Tuning a nanobody against the FAD assembly factor SdhE

A phenylalanine at the end of a helix, with a loop tryptophan close by, gives this site on SdhE an aromatic centre amid several charged side chains. The target is the FAD assembly factor from Pseudomonadota, and the binder is a 122-residue nanobody.

Target sequence: MDERRSERARLRWRCRRGTRELDTLLVSFFDRHFLSLPDAEKRLFRQLLELPDPDLHDYLFGWHETTDPAMARLLERIRAL

Starting nanobody: QVQLQESGGGSVQPGGSLTLSCAASGYTGSINMMGWFRQAPGKENEGVAAILVGNGVTTYADSVKGRFTISRDNAKDTVYLRMNSLKPEDTAIYYCASRSVNTRTGKFKKYWGQGTQVTVSS

The predicted pose of the binder on its target:
């Protein structure tokens, strides 16, 4: 099996957090946009998925704000889906 | 340059219902999220509910899931929080909040309402 397809499948699995609102935002964003992201933004998305669910939730819904401008722009794209 | 006007607070008995509203004015076309926070005496400010303007996705704090519903009327730039099955623990000042994004620069700003008191007591 193609290693890139396997890595993409594993990453898509990590988008499924088990709550309706997180799954809706993350899986939809991944399916629609991940492959077309520049490498820097792909890296940021992987970093975002490393967060525990409470932190990820709070960033996605603006209950906590990141100080990284590039991450802030990525979060705005996910919110706009 | 977004102003938020809140209304609907008050006192109710446990098990009662209230609906809060928050009308946005100013440059509202740049708003991409609206929501509600609350602060109870002696507690930190906590998120209660939010709605994403672009896709309608909502979220709720675990403590209010199944009892509170956030909704938005795009035609009036108004967000509502319908609160059912109210408990004494829901007593707090409730604040409306919005996030606006400048589409030219990508920068954002947060705006807050003045707060409205909700008191749940027997």
């Amino acid at each position: 099996m193609d290693e890139r397809r396997s890595e993409r499948a594993r990453l898509r699995w990590r988008c499924r957090r088990g709550t309706r609102e997180l799954d809706t935002l993350l899986v939809s964003f991944f399916d629609r946009h991940f492959l077309s992201l520049p490498d820097a933004e792909k890296r940021l998305f992987r970093q975002l998925l490393e967060l525990p669910d409470p932190d990820l939730h709070d960033y996605l819904f603006g209950w906590h704000e990141t100080t990284d401008p590039a991450m802030a722009r990525l979060l705005e794209r996910i919110r706009a889906l | 340059q977004v102003q938020l006007q809140e209304s609907g607070g008050g006192s109710v008995q446990p098990g009662g219902s209230l609906t809060l509203s928050c009308a946005a004015s100013g440059y509202t076309g740049s708003i991409n999220m609206m929501g509600w926070f609350r602060q109870a005496p002696g507690k930190e400010n906590e998120g209660v509910a939010a709605i994403l303007v672009g896709n309608g996705v909502t979220t709720y704090a675990d403590s209010v899931k199944g009892r509170f519903t956030i909704s938005r009327d795009n035609a009036k730039d108004t967000v509502y929080l319908r609160m059912n099955s109210l408990k004494p623990e829901d007593t707090a000042i409730y604040y409306c909040a919005s996030r606006s994004v400048n589409t030219r620069t990508g920068k954002f700003k947060k705006y807050w309402g003045q707060g409205t008191q909700v008191t749940v007591s027997s």

Residues are numbered sequentially along each chain, not by an antibody scheme. All structures and effects on binding described here are computed, and none has been measured.

At the start, the nanobody's M33, L52, V57 and T59 surround the target's F61, while its framework residue F37 touches the target's W63. Its CDR3 loop reaches the target's E65 and E76. Each mutant is made from, and compared with, the best design so far, and its swaps are kept only where stated.

1. L52Y+T58A, both in CDR2, greatly underperforms the starting design in silico. L52 lies against the target's L25, F61 and R79, whereas T58 only grazes target E21 and F61. The mutant has no reliable modelled placement. Tyrosine may be too bulky for the leucine's space, but the swaps are not separated.

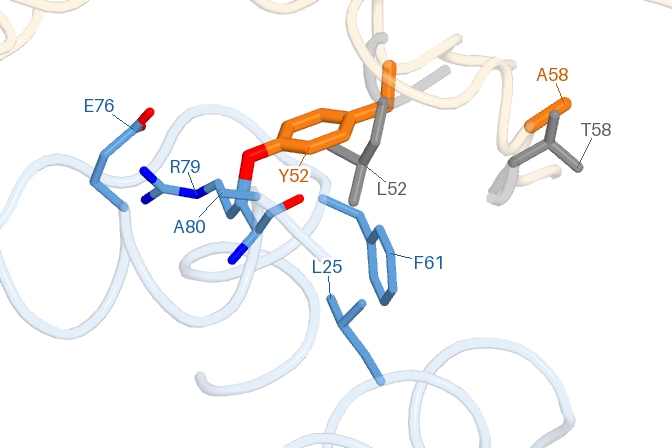
L52Y+T58A near target L25, F61 and R79, with old side chains in gray, new ones in orange and target residues in blue. Here and below, any dashes link polar atoms that lie close in one sampled model; the text follows the consensus of the predictions, so the two can differ.

2. With M33T+K110N, predicted binding is sharply reduced and the model cannot settle on a complex. M33 in CDR1 rests on target F61, and K110 in CDR3 forms a salt bridge with target E65 and a hydrogen bond to the backbone of target G62. Losing either the greasy surface or the long, charged side chain could be responsible.

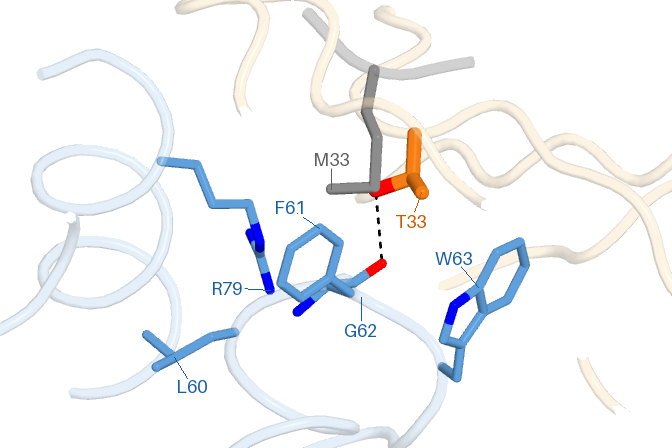
M33T beside target F61, W63 and R79.

3. V57I+K107G comes out ahead in the prediction and becomes the best design so far. In CDR2, isoleucine keeps valine's contacts with target E21, L25 and F61, and its extra carbon reaches target T24. Position 107 in CDR3 has no lasting contact with either side chain. The fuller packing is suggestive, but this pair cannot show which swap matters.

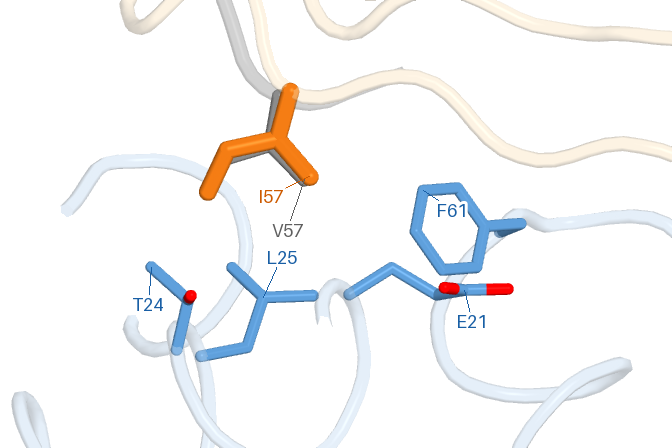
V57I with target E21, T24, L25 and F61.

4. L52R is far less likely to bind, by the model, and yields no trustworthy pose. Leucine sits between the target's hydrophobic L25 and F61 and its positive R79. Arginine would plausibly bury a charge there, next to another of the same sign.

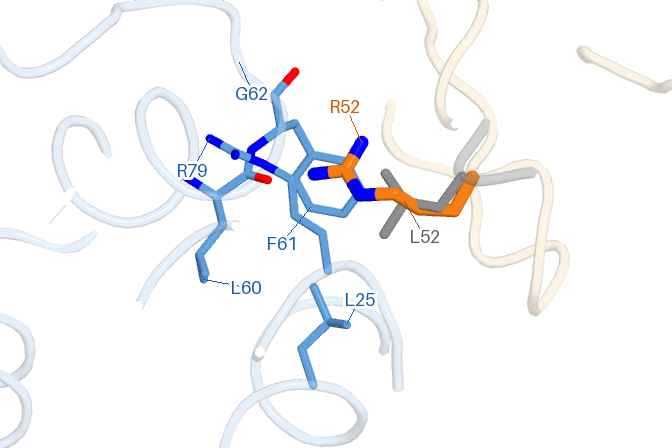
L52R, laid onto the earlier design's pose, near target L25, F61 and R79.

5. A50W+R99Y falls far behind in the prediction. The small A50 in CDR2 touches target W63, and R99 in CDR3 forms salt bridges with target E65 and E76. No dependable complex emerges, so crowding by tryptophan and loss of the charge both remain possible causes.

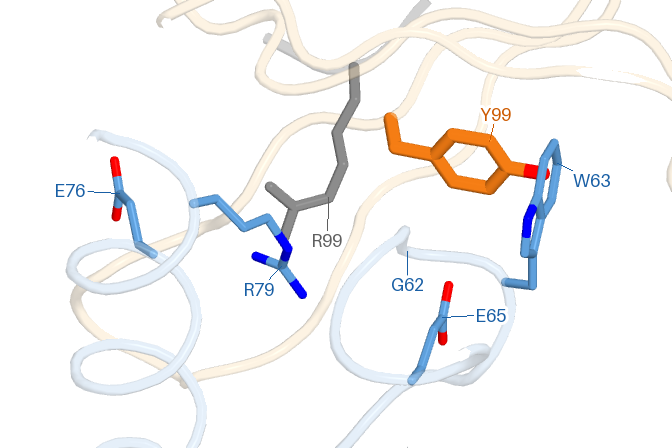
R99Y near target E65, E76 and R79.

6. I57V+V101F underperforms in silico. Valine at 57 gives up the contact with target T24, while phenylalanine at 101 in CDR3 lies against target E76, as valine did. The ring finds no new partner and may be a poor neighbour for a carboxylate, though this mutant alone cannot assign the loss.

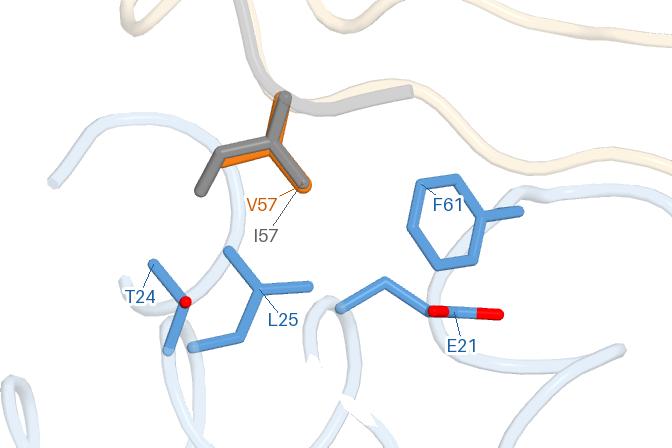
I57V facing target E21, T24, L25 and F61.

7. For F108H, predicted binding is reduced. This CDR3 position leans on target E65 both before and after the swap, so the contacts do not explain the drop. The larger, less polar ring may simply support the loop better.

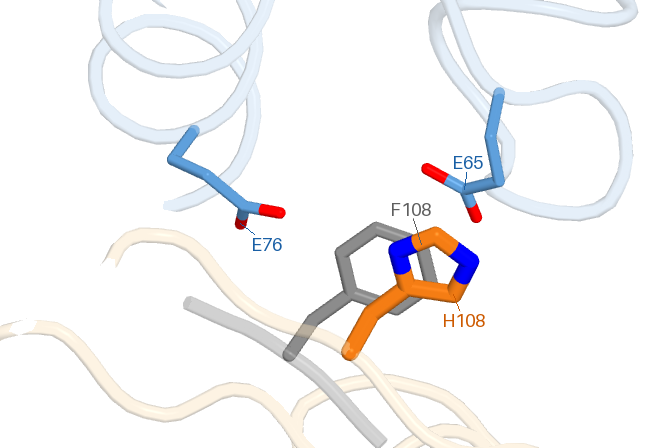
F108H alongside target E65 and E76.

8. T59P+F108Y is much less likely to bind, by the model, with no credible placement on the target. T59 in CDR2 hydrogen-bonds to target E21 and H57 and nestles against target F61 and W63, while F108 touches target E65. Proline removes the threonine hydroxyl and restricts the backbone, and tyrosine adds a hydroxyl near an acid. Either could do the damage.

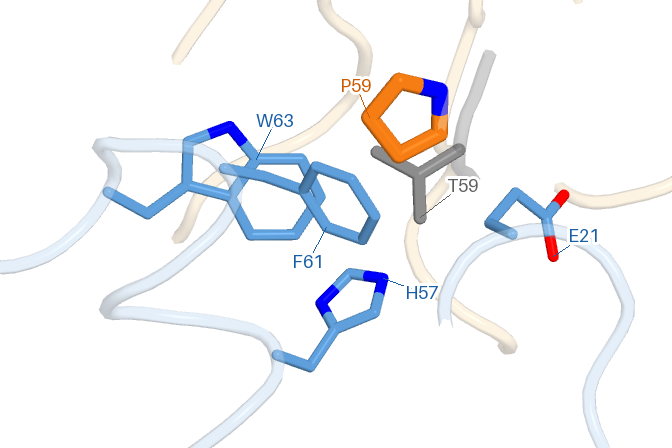
T59P among target E21, H57, F61 and W63.

9. I57A comes out behind in the prediction. Alanine still touches target F61 but no longer reaches target E21, T24 or L25, and the nanobody's T59 also stops packing against E21. A lone methyl group appears too small to cover this helical surface.

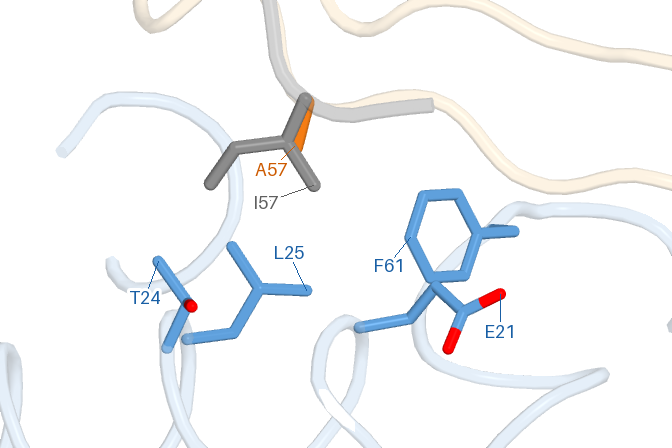
I57A opposite target E21, T24, L25 and F61.

10. With I57V alone, predicted binding is essentially unchanged, and isoleucine stays. Valine loses target T24 but retains target E21, L25 and F61, which seems to be enough. In hindsight, this points to V101F as the liability in mutant 6 and suggests that K107G contributed to mutant 3, perhaps through loop shape.

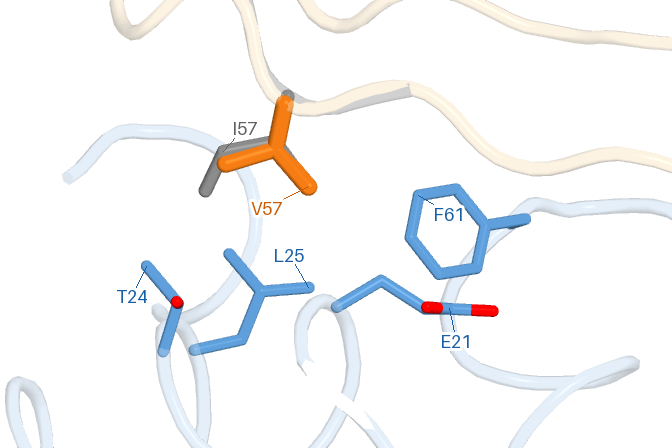
I57V next to target E21, T24, L25 and F61.

11. G54S outperforms the best design so far in silico and takes its place. Glycine at this CDR2 position makes no stable contact, whereas serine touches target A80 and hydrogen-bonds to the backbone of target R79 and A80. The nanobody's M33 also gains target R79, although its A50 loses target W63. A small side chain seems to fill unused space at the end of the target's helix.

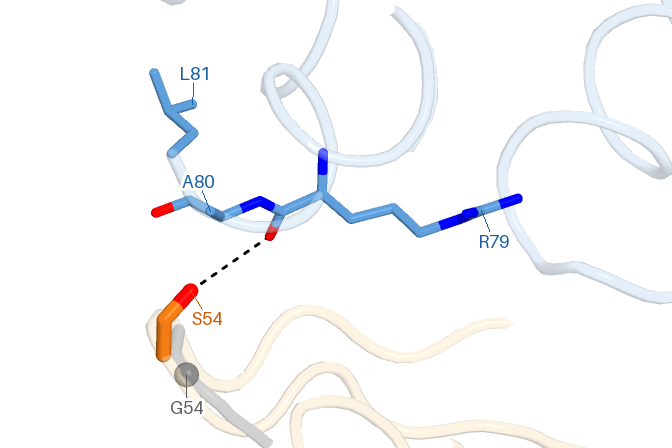
G54S by target R79, A80 and L81.

12. N32Y lands far behind in the prediction. Tyrosine preserves this CDR1 position's hydrogen bond to target E76 and adds packing against target R79 and A80. However, the nanobody's S54 loses its hold on those same residues. The ring probably competes for the space, showing how a new contact can displace an existing one.

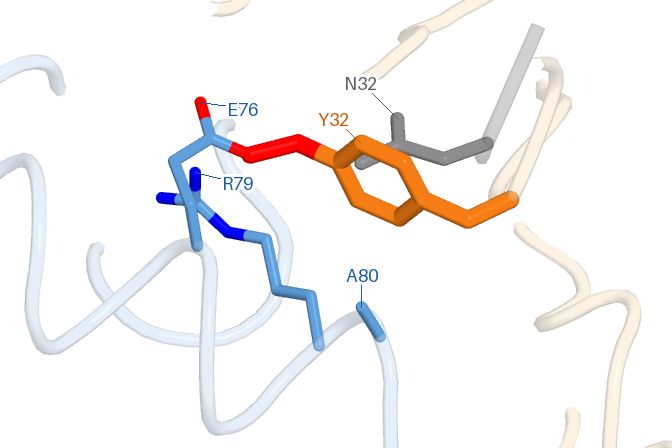
N32Y near target E76, R79 and A80.

13. F108Y on its own underperforms in silico by a wide margin. Phenylalanine now only brushes target E65 and E76, while tyrosine presses against E65. Other contacts shift: the nanobody's M33, A97 and K110 gain target W63, but its T59 loses W63, its M33 loses target R79 and its K110 lets go of target G62. The added hydroxyl seems to disturb the wider fit, and may have sufficed to sink mutant 8.

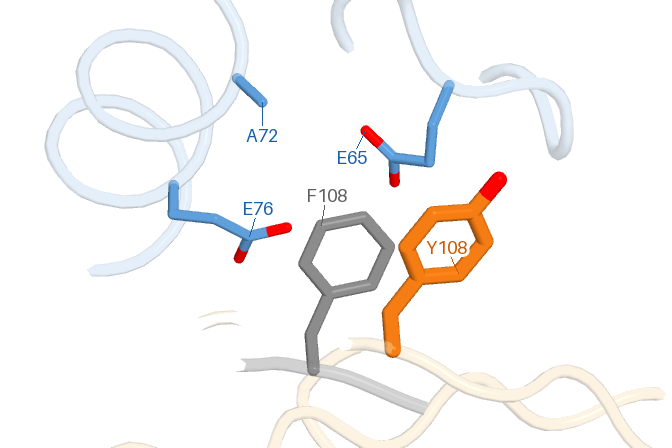
F108Y with target E65, A72 and E76.

14. S54A+R99Q leaves predicted binding about level, and neither swap is kept. Alanine still touches target A80 but cannot make serine's hydrogen bonds. Glutamine gives up the salt bridges to target E65 and E76, yet also removes a positive charge near target R79. Meanwhile, the nanobody's N32 and F108 gain packing on target E76 and A72, respectively. Losses and gains may cancel, so neither the hydroxyl nor the charge looks indispensable.

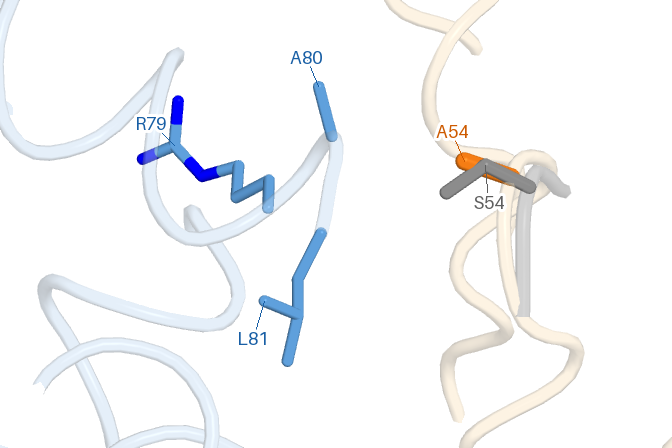
S54A beside target R79, A80 and L81.

15. For N55Y+K110F, predicted binding is greatly reduced, and the pose becomes uncertain. N55 in CDR2 hydrogen-bonds to the backbone of target R79, and K110 engages target G62 and E65. Both polar side chains give way to bulky rings, and their effects cannot be told apart.

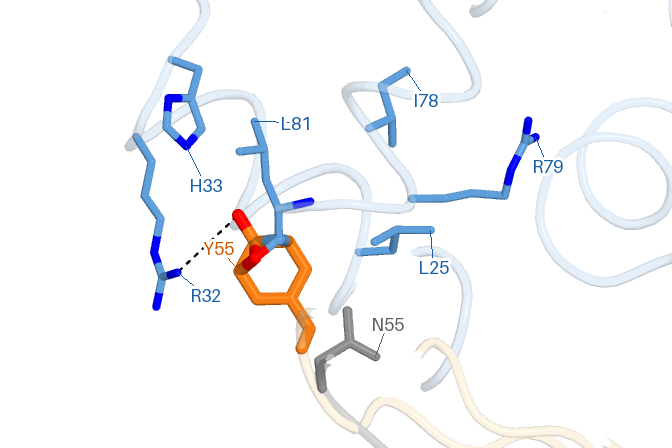
N55Y near target L25, I78, R79 and L81.

16. M33I is more likely to bind, by the model, and becomes the best design so far. Like methionine, isoleucine lies against target F61 and R79. The nanobody's A50 regains target W63, while its S54 loses the hydrogen bond to target A80 and its K110 loses the salt bridge to target E65. The contacts do not clearly explain the gain, but a stiffer, still hydrophobic side chain may fit more snugly.

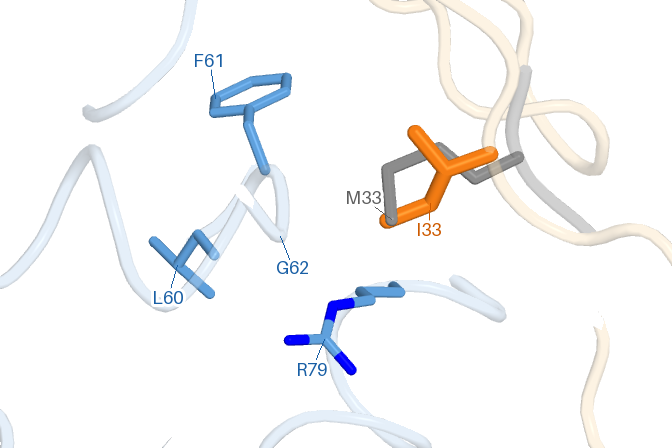
M33I against target F61 and R79.

17. A50Y comes out far behind in the prediction. Tyrosine touches target W63 as alanine does, but the nanobody's T59 loses its contact there, and renewed packing and charge pairing between its K110 and target E65 do not compensate. As with the tryptophan in mutant 5, a large ring may overfill this space.

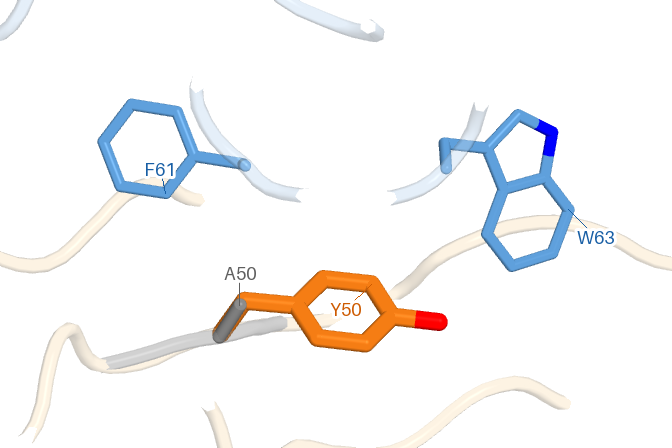
A50Y with target F61 and W63.

The best design overall carries M33I+G54S+V57I+K107G. It far outperforms the starting nanobody in silico, and its interface is modelled with confidence.

Final nanobody: QVQLQESGGGSVQPGGSLTLSCAASGYTGSINIMGWFRQAPGKENEGVAAILVSNGITTYADSVKGRFTISRDNAKDTVYLRMNSLKPEDTAIYYCASRSVNTRTGGFKKYWGQGTQVTVSS

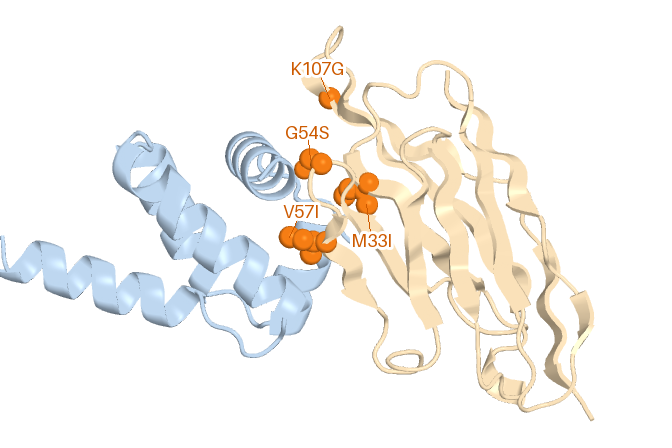
The whole final complex, with the target in pale blue, the nanobody in pale orange and the side chains that differ from the start as orange spheres.

The predictions favor medium-sized hydrophobic side chains around the target's F61 and L25: isoleucine at nanobody position 33, leucine at 52, and isoleucine or valine at 57. The target's W63 is met by the nanobody's F37, a small A50, and T59, whose hydroxyl also reaches target E21 and H57.

At the rim, they favor a small residue at nanobody position 54 against target A80, with compact polar N32 and N55 bonding to target E76 and the backbone of target R79. In CDR3, phenylalanine is preferred at 108 and glycine is retained at 107. The nanobody's R99 pairs with target E65 and E76 and its K110 bonds to target G62, but salt bridges appear negotiable.

The predictions argue against arginine at nanobody position 52, alanine at 57, histidine or tyrosine at 108, and large rings at 32, 50 and probably 101. Modest changes that preserve neighbouring contacts suit this modelled site better than added bulk.